# Side-chain swaps in an antibody Fv against a DUF1540 domain-containing protein

The target was a DUF1540 domain-containing protein, with the sequence: MTYLSCDVMNCINNKDRYCCRPDIQVSGRSANDPRQTSCASFSDATDSAQNAVGTVLPNTSLEIYCEAENCKYNHEERCSAEHINIDAESEIPHSQSYTQCGTFESK

The starting Fv, numbered sequentially along each chain, was: VH: QVQLVQSGAEVKKPGASVKVSCKASGYGATDASTHWVRQAPGQGLEWMGYIIFYNGRTKYAQNFQDRVTMTRDTSISTAYMELSRLRSDDTAVYYCARDDGDLGIFILVYWGQGTTVTVSS VL: DIVMSQSPSSLSASVGDRVTITCKSSQSLYYEDKDKYALAWYQQKPGKSPKLLIYWASTLQSGVPDRFSGSGSGTDFTLTISSLQPEDFATYYCQQFFFDATFGQGTKLEIK

The two are predicted to dock like this:
């Protein structure tokens, strides 16, 4: 279990910089830079009011599955970092390409 | 279309610092990273690093890690590159360039006009 | 660090000629996530900033004439101009974007 904060405010799963999912997937098998990673669990809330209706409570820590084999925190496709941050690269990320694991460090 | 306009030419003495600006305009001007690339007279292109405009995160090329600082001011859509402890071999044209997250990072799509920095005693 | 080597360093050719410029990287540029090679080509005319021609080894940038093409794989890449025009006088740079942004030394193309 890893503590997660998330700056991707237009994601349907984001509530107050926490994630409402039990787990996320970080993509970027070939990554050597944080910008070459992304949150593959990102979902753009294009009609957010309708999709955001619910009682799902945010998680402060969750399972982080990670494809980025060159990250020093990756152990068998699981994140071993104590804390990670998912960063936004723009005010309104239009796709997962504008999200990144900001905690990524290459081996 | 994004346009990048850089500050004017500078003449500096060895040991000084220089700060070059790069103002972005046009649709989507704040949605990508600004890279800095320099070119010494008669030489090729040398990548110096990038700054993500929205969140201010940076990555510097190893050769510049201890001398370069990249910042931005989102209110005026402007990125800055400051190079300290200048020496004569820092004489170059300094370009800002913008990548595009949809095409791929480090793919330098839009370029500023360049800023000539001359370091002489 | 990835070292990029271009050849030739300069060449002269006539209008209408087919021109090929090569670029070699010190390691594979294969980017598994895209199933493509992380290589770009730029054109720079004297006194001007560089212009993107090709990315992902073979994808032509919007607005670039189709006489330009890119090919290659692994560590070996080529830029081809199928019918050289007077406006193609320039220096050409390859660039890897696998780790960061490292450029080749350039190939200066002079038109006879």

All structures were computed, and every effect on binding was inferred from an assessment of the modelled interface rather than measured.

## The contacts around target R29, D33 and R35

The first design carried the light-chain swap D33→L in CDR-L1. The aspartate lay against target G28 and R29 and hydrogen-bonded to the backbone of R29 and S30, although it also sat near the like charge of target E67. Predicted binding was far weaker than for the starting Fv, which remained the incumbent. The variant could not be placed reliably on the target. Leucine cannot hydrogen-bond through its side chain, and this loss probably outweighed any relief of charge repulsion.

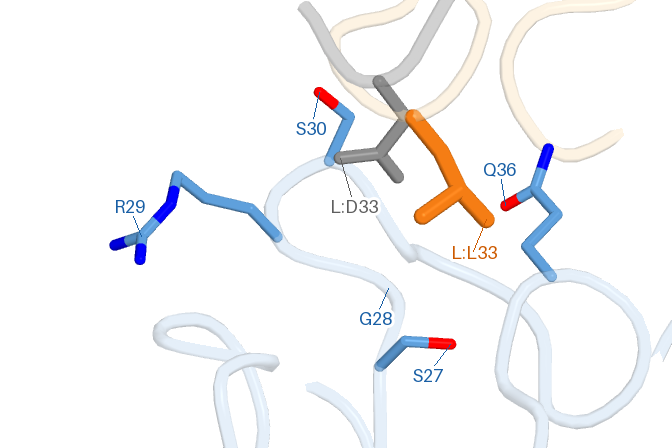
Light-chain D33→L laid onto the incumbent's pose near target G28, R29 and S30, with the old side chain gray, the new one orange and target residues blue. In every panel, a dashed line is a polar contact in that particular model; some don't hold up in repeat predictions, and the text doesn't count them.

Heavy-chain Y50→N replaced a CDR-H2 tyrosine that hydrogen-bonded to target D33 and rested against both D33 and R35. The swap was expected to reduce affinity sharply, and no dependable pose emerged. Asparagine is polar but much shorter, so it presumably could neither reach the carboxylate nor fill the space left by the ring.

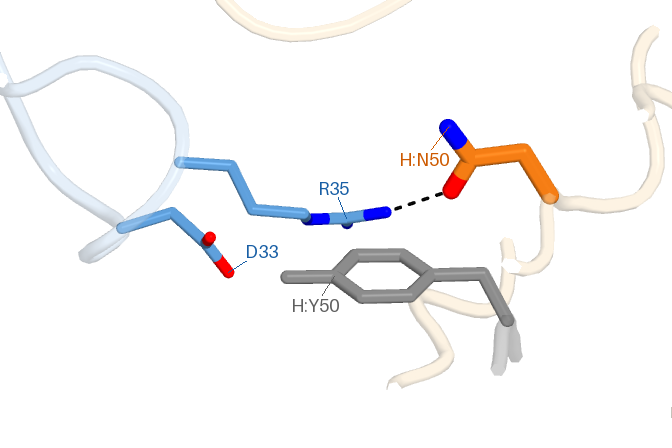
Heavy-chain Y50→N beside target D33 and R35.

In CDR-H1, heavy-chain S33→R exchanged a serine that formed a hydrogen bond with target R35. Predicted binding fell far below that of the incumbent, and the geometry of the complex was uncertain. A long, positively charged side chain would be likely to crowd and repel the target arginine.

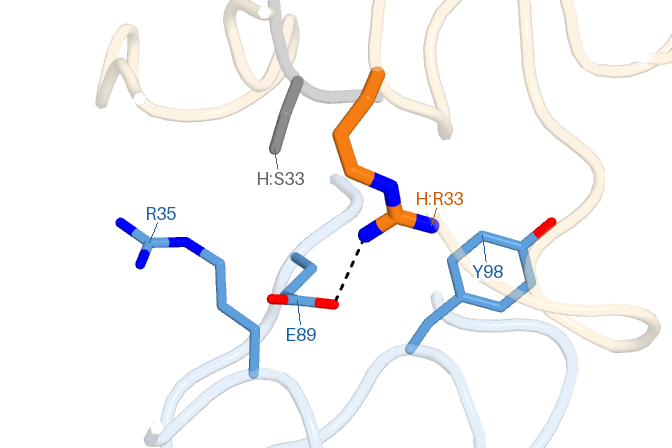
Heavy-chain S33→R with target R35, E89 and Y98.

Heavy-chain Y50→F kept the ring that touched target D33 and R35 while removing the hydroxyl that bonded to D33. A large reduction in affinity was predicted, again without a trustworthy pose. Because the two side chains differ only by that hydroxyl, the result suggested that aromatic packing was insufficient without the hydrogen bond.

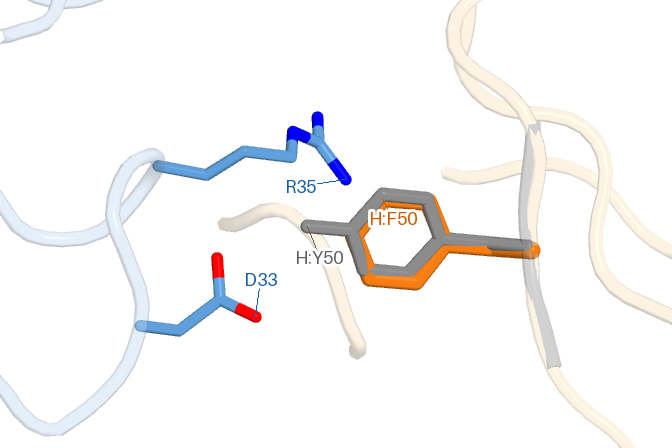
Heavy-chain Y50→F laid onto the incumbent's pose beside target D33 and R35.

Light-chain D100→F altered a CDR-L3 aspartate that had no consistent contact with the target. This swap was expected to enhance affinity, and the design became the incumbent. The phenylalanine settled against target D33 and light-chain F98 gained a backbone hydrogen bond to target N32, while heavy-chain I105 lost its contact with target D33. The benefit may have come from added packing, from removing a negative charge near the target's carboxylate, or from both.

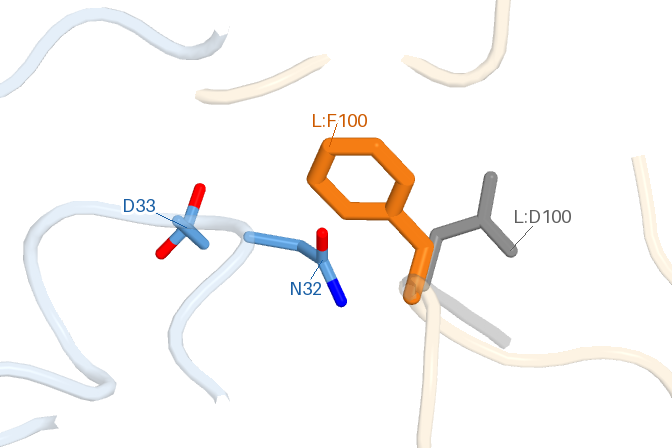
Light-chain D100→F next to target N32 and D33.

## The heavy-chain contacts near target S90 and Y98

Heavy-chain D31→L changed a CDR-H1 aspartate that leaned on target S90. Predicted binding was weaker, so the aspartate stayed. Leucine only grazed S90, and new hydrogen bonds from heavy-chain D102 to target H94 and Y98 evidently did not compensate. A polar side chain may have been the better neighbour for this small, polar target residue.

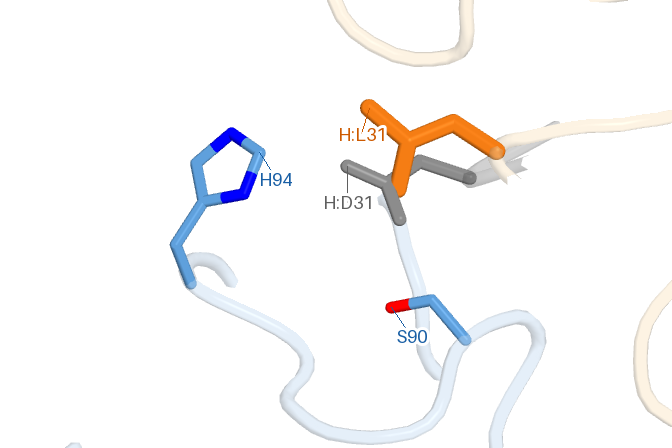
Heavy-chain D31→L with target S90 and H94.

In CDR-H3, heavy-chain D100→P replaced an aspartate in only marginal contact with target Y98. The swap was expected to reduce affinity greatly. Yet the proline formed a backbone hydrogen bond to Y98, so the contacts did not explain the loss. Proline may have restricted the loop unfavorably, or the aspartate may have helped to maintain its shape.

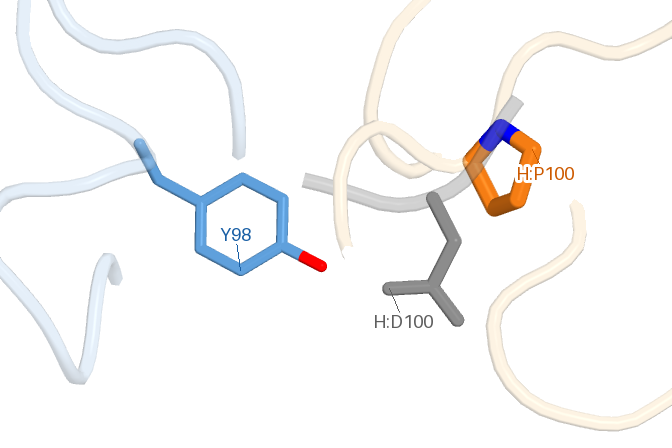
Heavy-chain D100→P beside target Y98.

Heavy-chain G101→Q added a side chain where glycine had lightly brushed target S97 and Y98. Predicted binding was essentially unchanged, and the incumbent was retained. The glutamine hydrogen-bonded to target R35, E89 and the backbone of S97, and lay against Y98. The cost of desolvating and ordering a flexible polar side chain may have cancelled what these contacts offered.

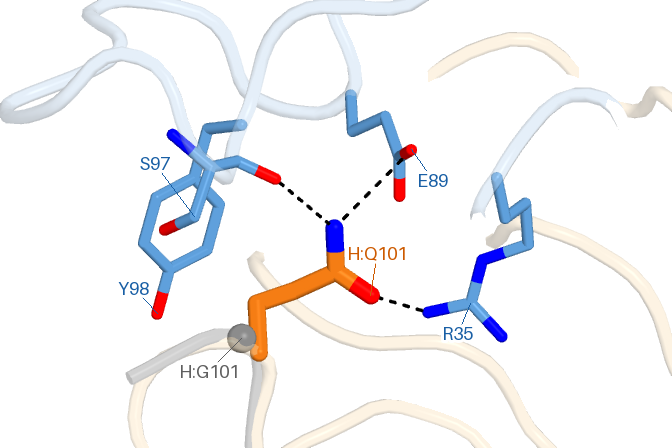
Heavy-chain G101→Q among target R35, E89, S97 and Y98.

## The partners of the target segment from G28 to Q36

Heavy-chain Y50→D put a carboxylate in place of the tyrosine that bonded to target D33 and touched R35. Predicted binding was much weaker, and no reliable arrangement of the complex was found. Aspartate would have lacked both the ring and the hydrogen-bond donor, and might also have repelled target D33. Taken with the asparagine and phenylalanine designs, this pointed to a need for a donor held at the full reach of tyrosine.

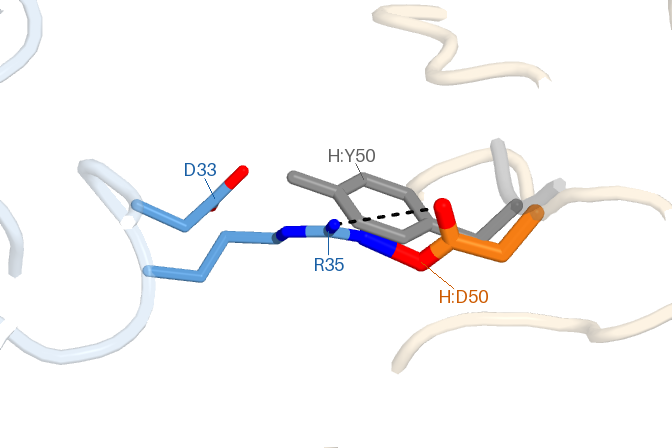
Heavy-chain Y50→D beside target D33 and R35.

Heavy-chain S33→V replaced the serine hydrogen-bonded to target R35 with a small, branched hydrophobic residue. Predicted binding was stronger, and the swap was carried forward alongside light-chain F100. Valine packed against R35, while heavy-chain D102 gained a hydrogen bond to target H94 and a backbone hydrogen bond to target Y98. The site appeared to suit compact packing against the target arginine better than either the serine's hydrogen bond or the bulk and charge of another arginine.

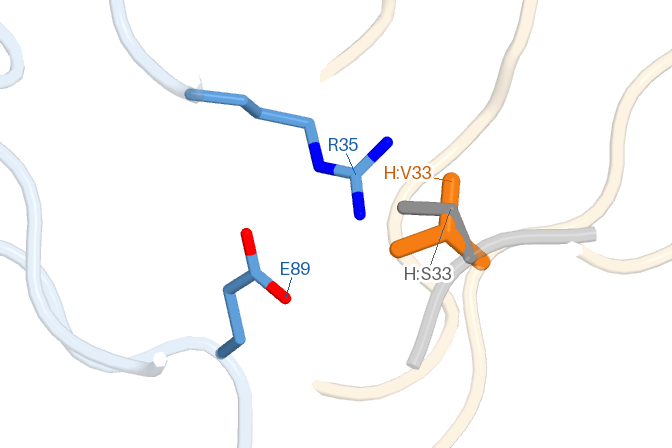
Heavy-chain S33→V with target R35 and E89.

Light-chain D33→K reversed the charge of the aspartate that bonded to the backbone of target R29 and S30 and lay near target E67. A steep drop in affinity was predicted, and the pose was too uncertain to interpret. Although lysine could in principle have paired with E67, its side chain, like that of leucine, cannot accept hydrogen bonds from backbone amides. That ability seemed to matter more than the neighbouring charge.

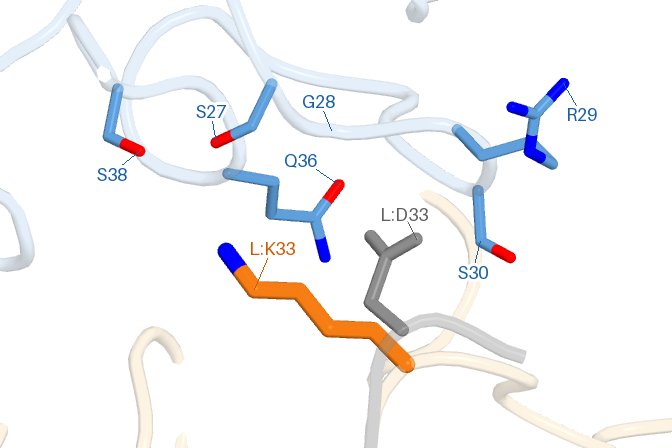
Light-chain D33→K near target G28, R29, S30 and Q36.

Light-chain Y31→S shortened a CDR-L1 residue whose ring rested on target S30 and Q36. The swap was expected to reduce affinity and was not kept. Serine made only a glancing contact with S30 and none with Q36, which suggested that it was too small to cover this surface.

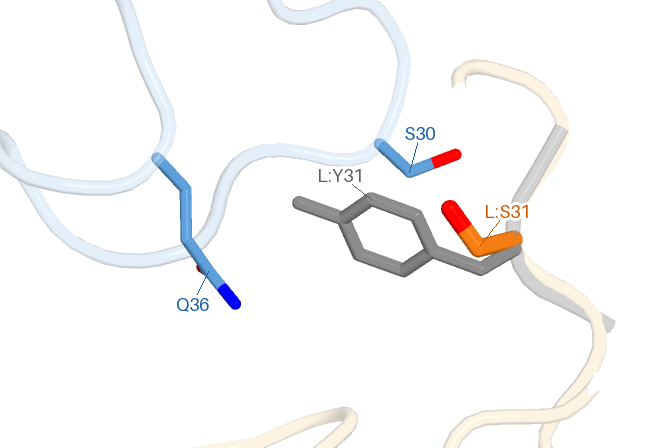
Light-chain Y31→S beside target S30 and Q36.

## CDR-H3 and the light-chain loops

Heavy-chain I105→P exchanged a CDR-H3 isoleucine that lay against target R35 and Q36. This design was predicted to bind more strongly and became the incumbent. Proline preserved both contacts. Elsewhere, heavy-chain G101 gained a backbone hydrogen bond to target S97, heavy-chain F106 pressed against target D33, and light-chain D33 bonded to the backbone of target G28. Since the residue's own partners were unchanged, proline probably acted by favoring a loop conformation that seated the Fv well, an effect that would depend on its exact position in the loop.

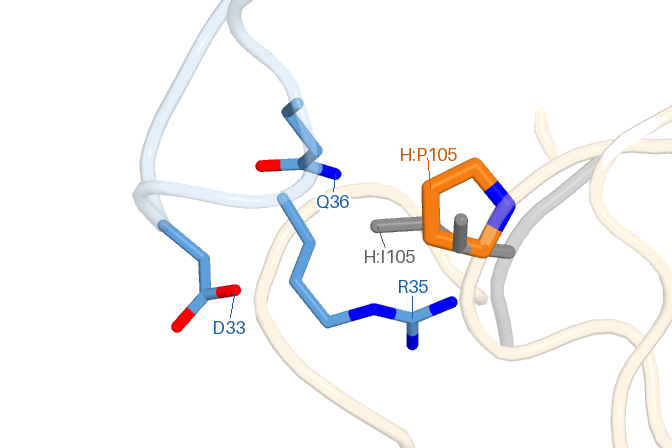
Heavy-chain I105→P with target D33, R35 and Q36.

Light-chain F99→S removed a CDR-L3 ring that touched target N32. Predicted binding stayed about the same, and the phenylalanine was retained. Serine still made contact with N32, so a large aromatic side chain appeared unnecessary at this position.

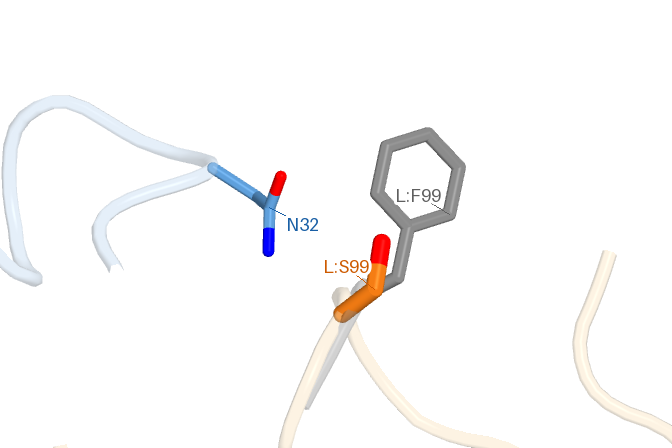
Light-chain F99→S beside target N32.

Light-chain F100→W enlarged the aromatic residue resting against target D33. Little change in affinity was expected, and the incumbent stood. Tryptophan kept the packing and added a hydrogen bond to target D33, but heavy-chain K59 lost its salt bridge to that residue and heavy-chain G101 lost its bond to target S97. New contacts formed between heavy-chain K59 and target P34 and between heavy-chain F106 and target Q36. These gains and losses plausibly balanced.

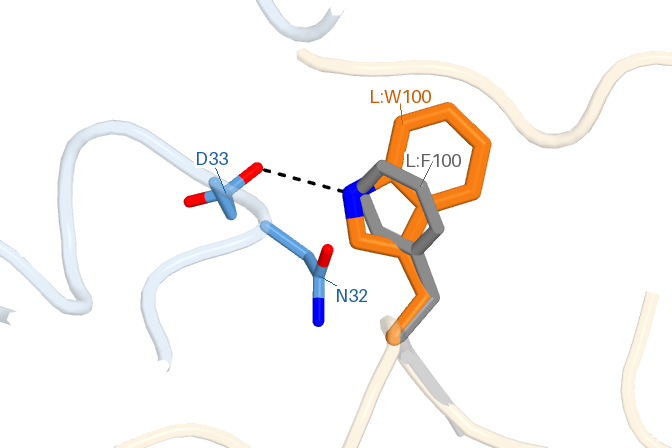
Light-chain F100→W next to target N32 and D33.

Heavy-chain F106→R introduced a positive charge in place of a CDR-H3 ring that bordered target D33. Predicted binding was far weaker, with no credible pose from which to read new contacts. A nearby carboxylate was evidently not enough to make arginine suitable. The phenylalanine may have provided a close, nonpolar fit that a flexible charged group could not reproduce.

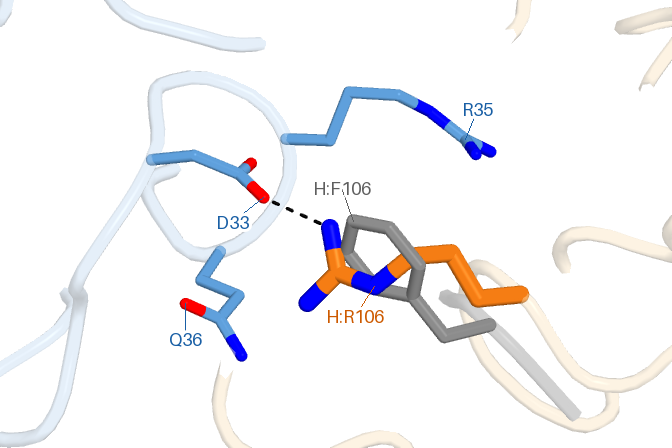
Heavy-chain F106→R with target D33, R35 and Q36.

Light-chain Y31→L substituted an aliphatic side chain for the tyrosine spanning target S30 and Q36. The design was predicted to bind more weakly than the incumbent. Leucine touched S30 but not Q36. The salt bridges from heavy-chain K59 to target D33 and from light-chain E32 to target R29 were lost, as was the bond from light-chain D33 to target G28, although heavy-chain R57 gained packing with target D87 and heavy-chain D100 bonded to target Y98. Both leucine and serine had given up Q36, suggesting that the reach of the tyrosine mattered more than hydrophobicity alone.

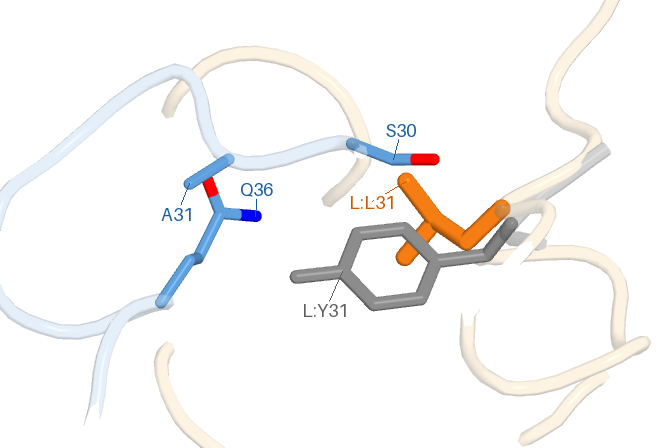
Light-chain Y31→L near target S30, A31 and Q36.

Heavy-chain G101→V placed a branched side chain on the glycine whose backbone now bonded to target S97. Expected affinity was about level with the incumbent's, so glycine remained. Valine nestled against target S97 and Y98, but heavy-chain D102 lost its backbone and side-chain hydrogen bonds to Y98. As with glutamine, added contact at this position seemed to carry an offsetting cost.

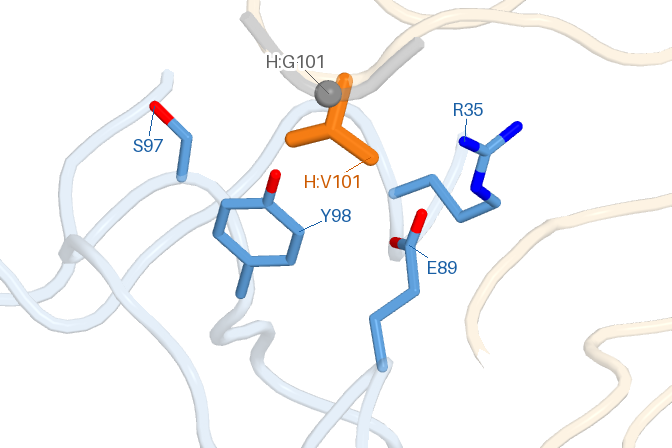
Heavy-chain G101→V among target R35, E89, S97 and Y98.

## The interface as a whole

The highest-ranked design combined light-chain D100→F with heavy-chain S33→V and I105→P. Its interface was modelled with confidence, and its predicted binding was far stronger than that of the starting Fv.

Its sequence was: VH: QVQLVQSGAEVKKPGASVKVSCKASGYGATDAVTHWVRQAPGQGLEWMGYIIFYNGRTKYAQNFQDRVTMTRDTSISTAYMELSRLRSDDTAVYYCARDDGDLGPFILVYWGQGTTVTVSS VL: DIVMSQSPSSLSASVGDRVTITCKSSQSLYYEDKDKYALAWYQQKPGKSPKLLIYWASTLQSGVPDRFSGSGSGTDFTLTISSLQPEDFATYYCQQFFFFATFGQGTKLEIK

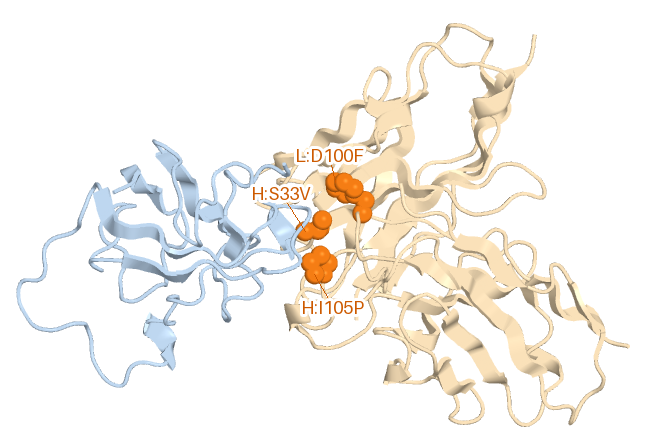
The whole final complex, with the target pale blue, the Fv pale orange and the side chains that differ from the start shown as orange spheres.

The predictions favored a binder that surrounded target D33 and R35 with both polar partners and close packing. At target D33, this meant the hydroxyl of heavy-chain Y50 and aromatic side chains at heavy-chain 106 and light-chain 100. At target R35, it meant a compact valine at heavy-chain 33 and proline at heavy-chain 105. Heavy-chain K59, D99 and R57 formed salt bridges with target D33, R35 and D87, respectively, and heavy-chain Y54 covered target A88 to E91, although none of these positions was varied.

Along target G28 to S30, the predictions favored an aspartate at light-chain 33 to engage the backbone, and a tyrosine at light-chain 31 to extend the contact to target Q36. Heavy-chain 101 and light-chain 99 tolerated the swaps tried without benefiting from them. The changes to avoid were removal of the heavy-chain Y50 hydroxyl, arginine at heavy-chain 33 or 106, leucine at heavy-chain 31, proline at heavy-chain 100, leucine or lysine at light-chain 33, and smaller side chains at light-chain 31.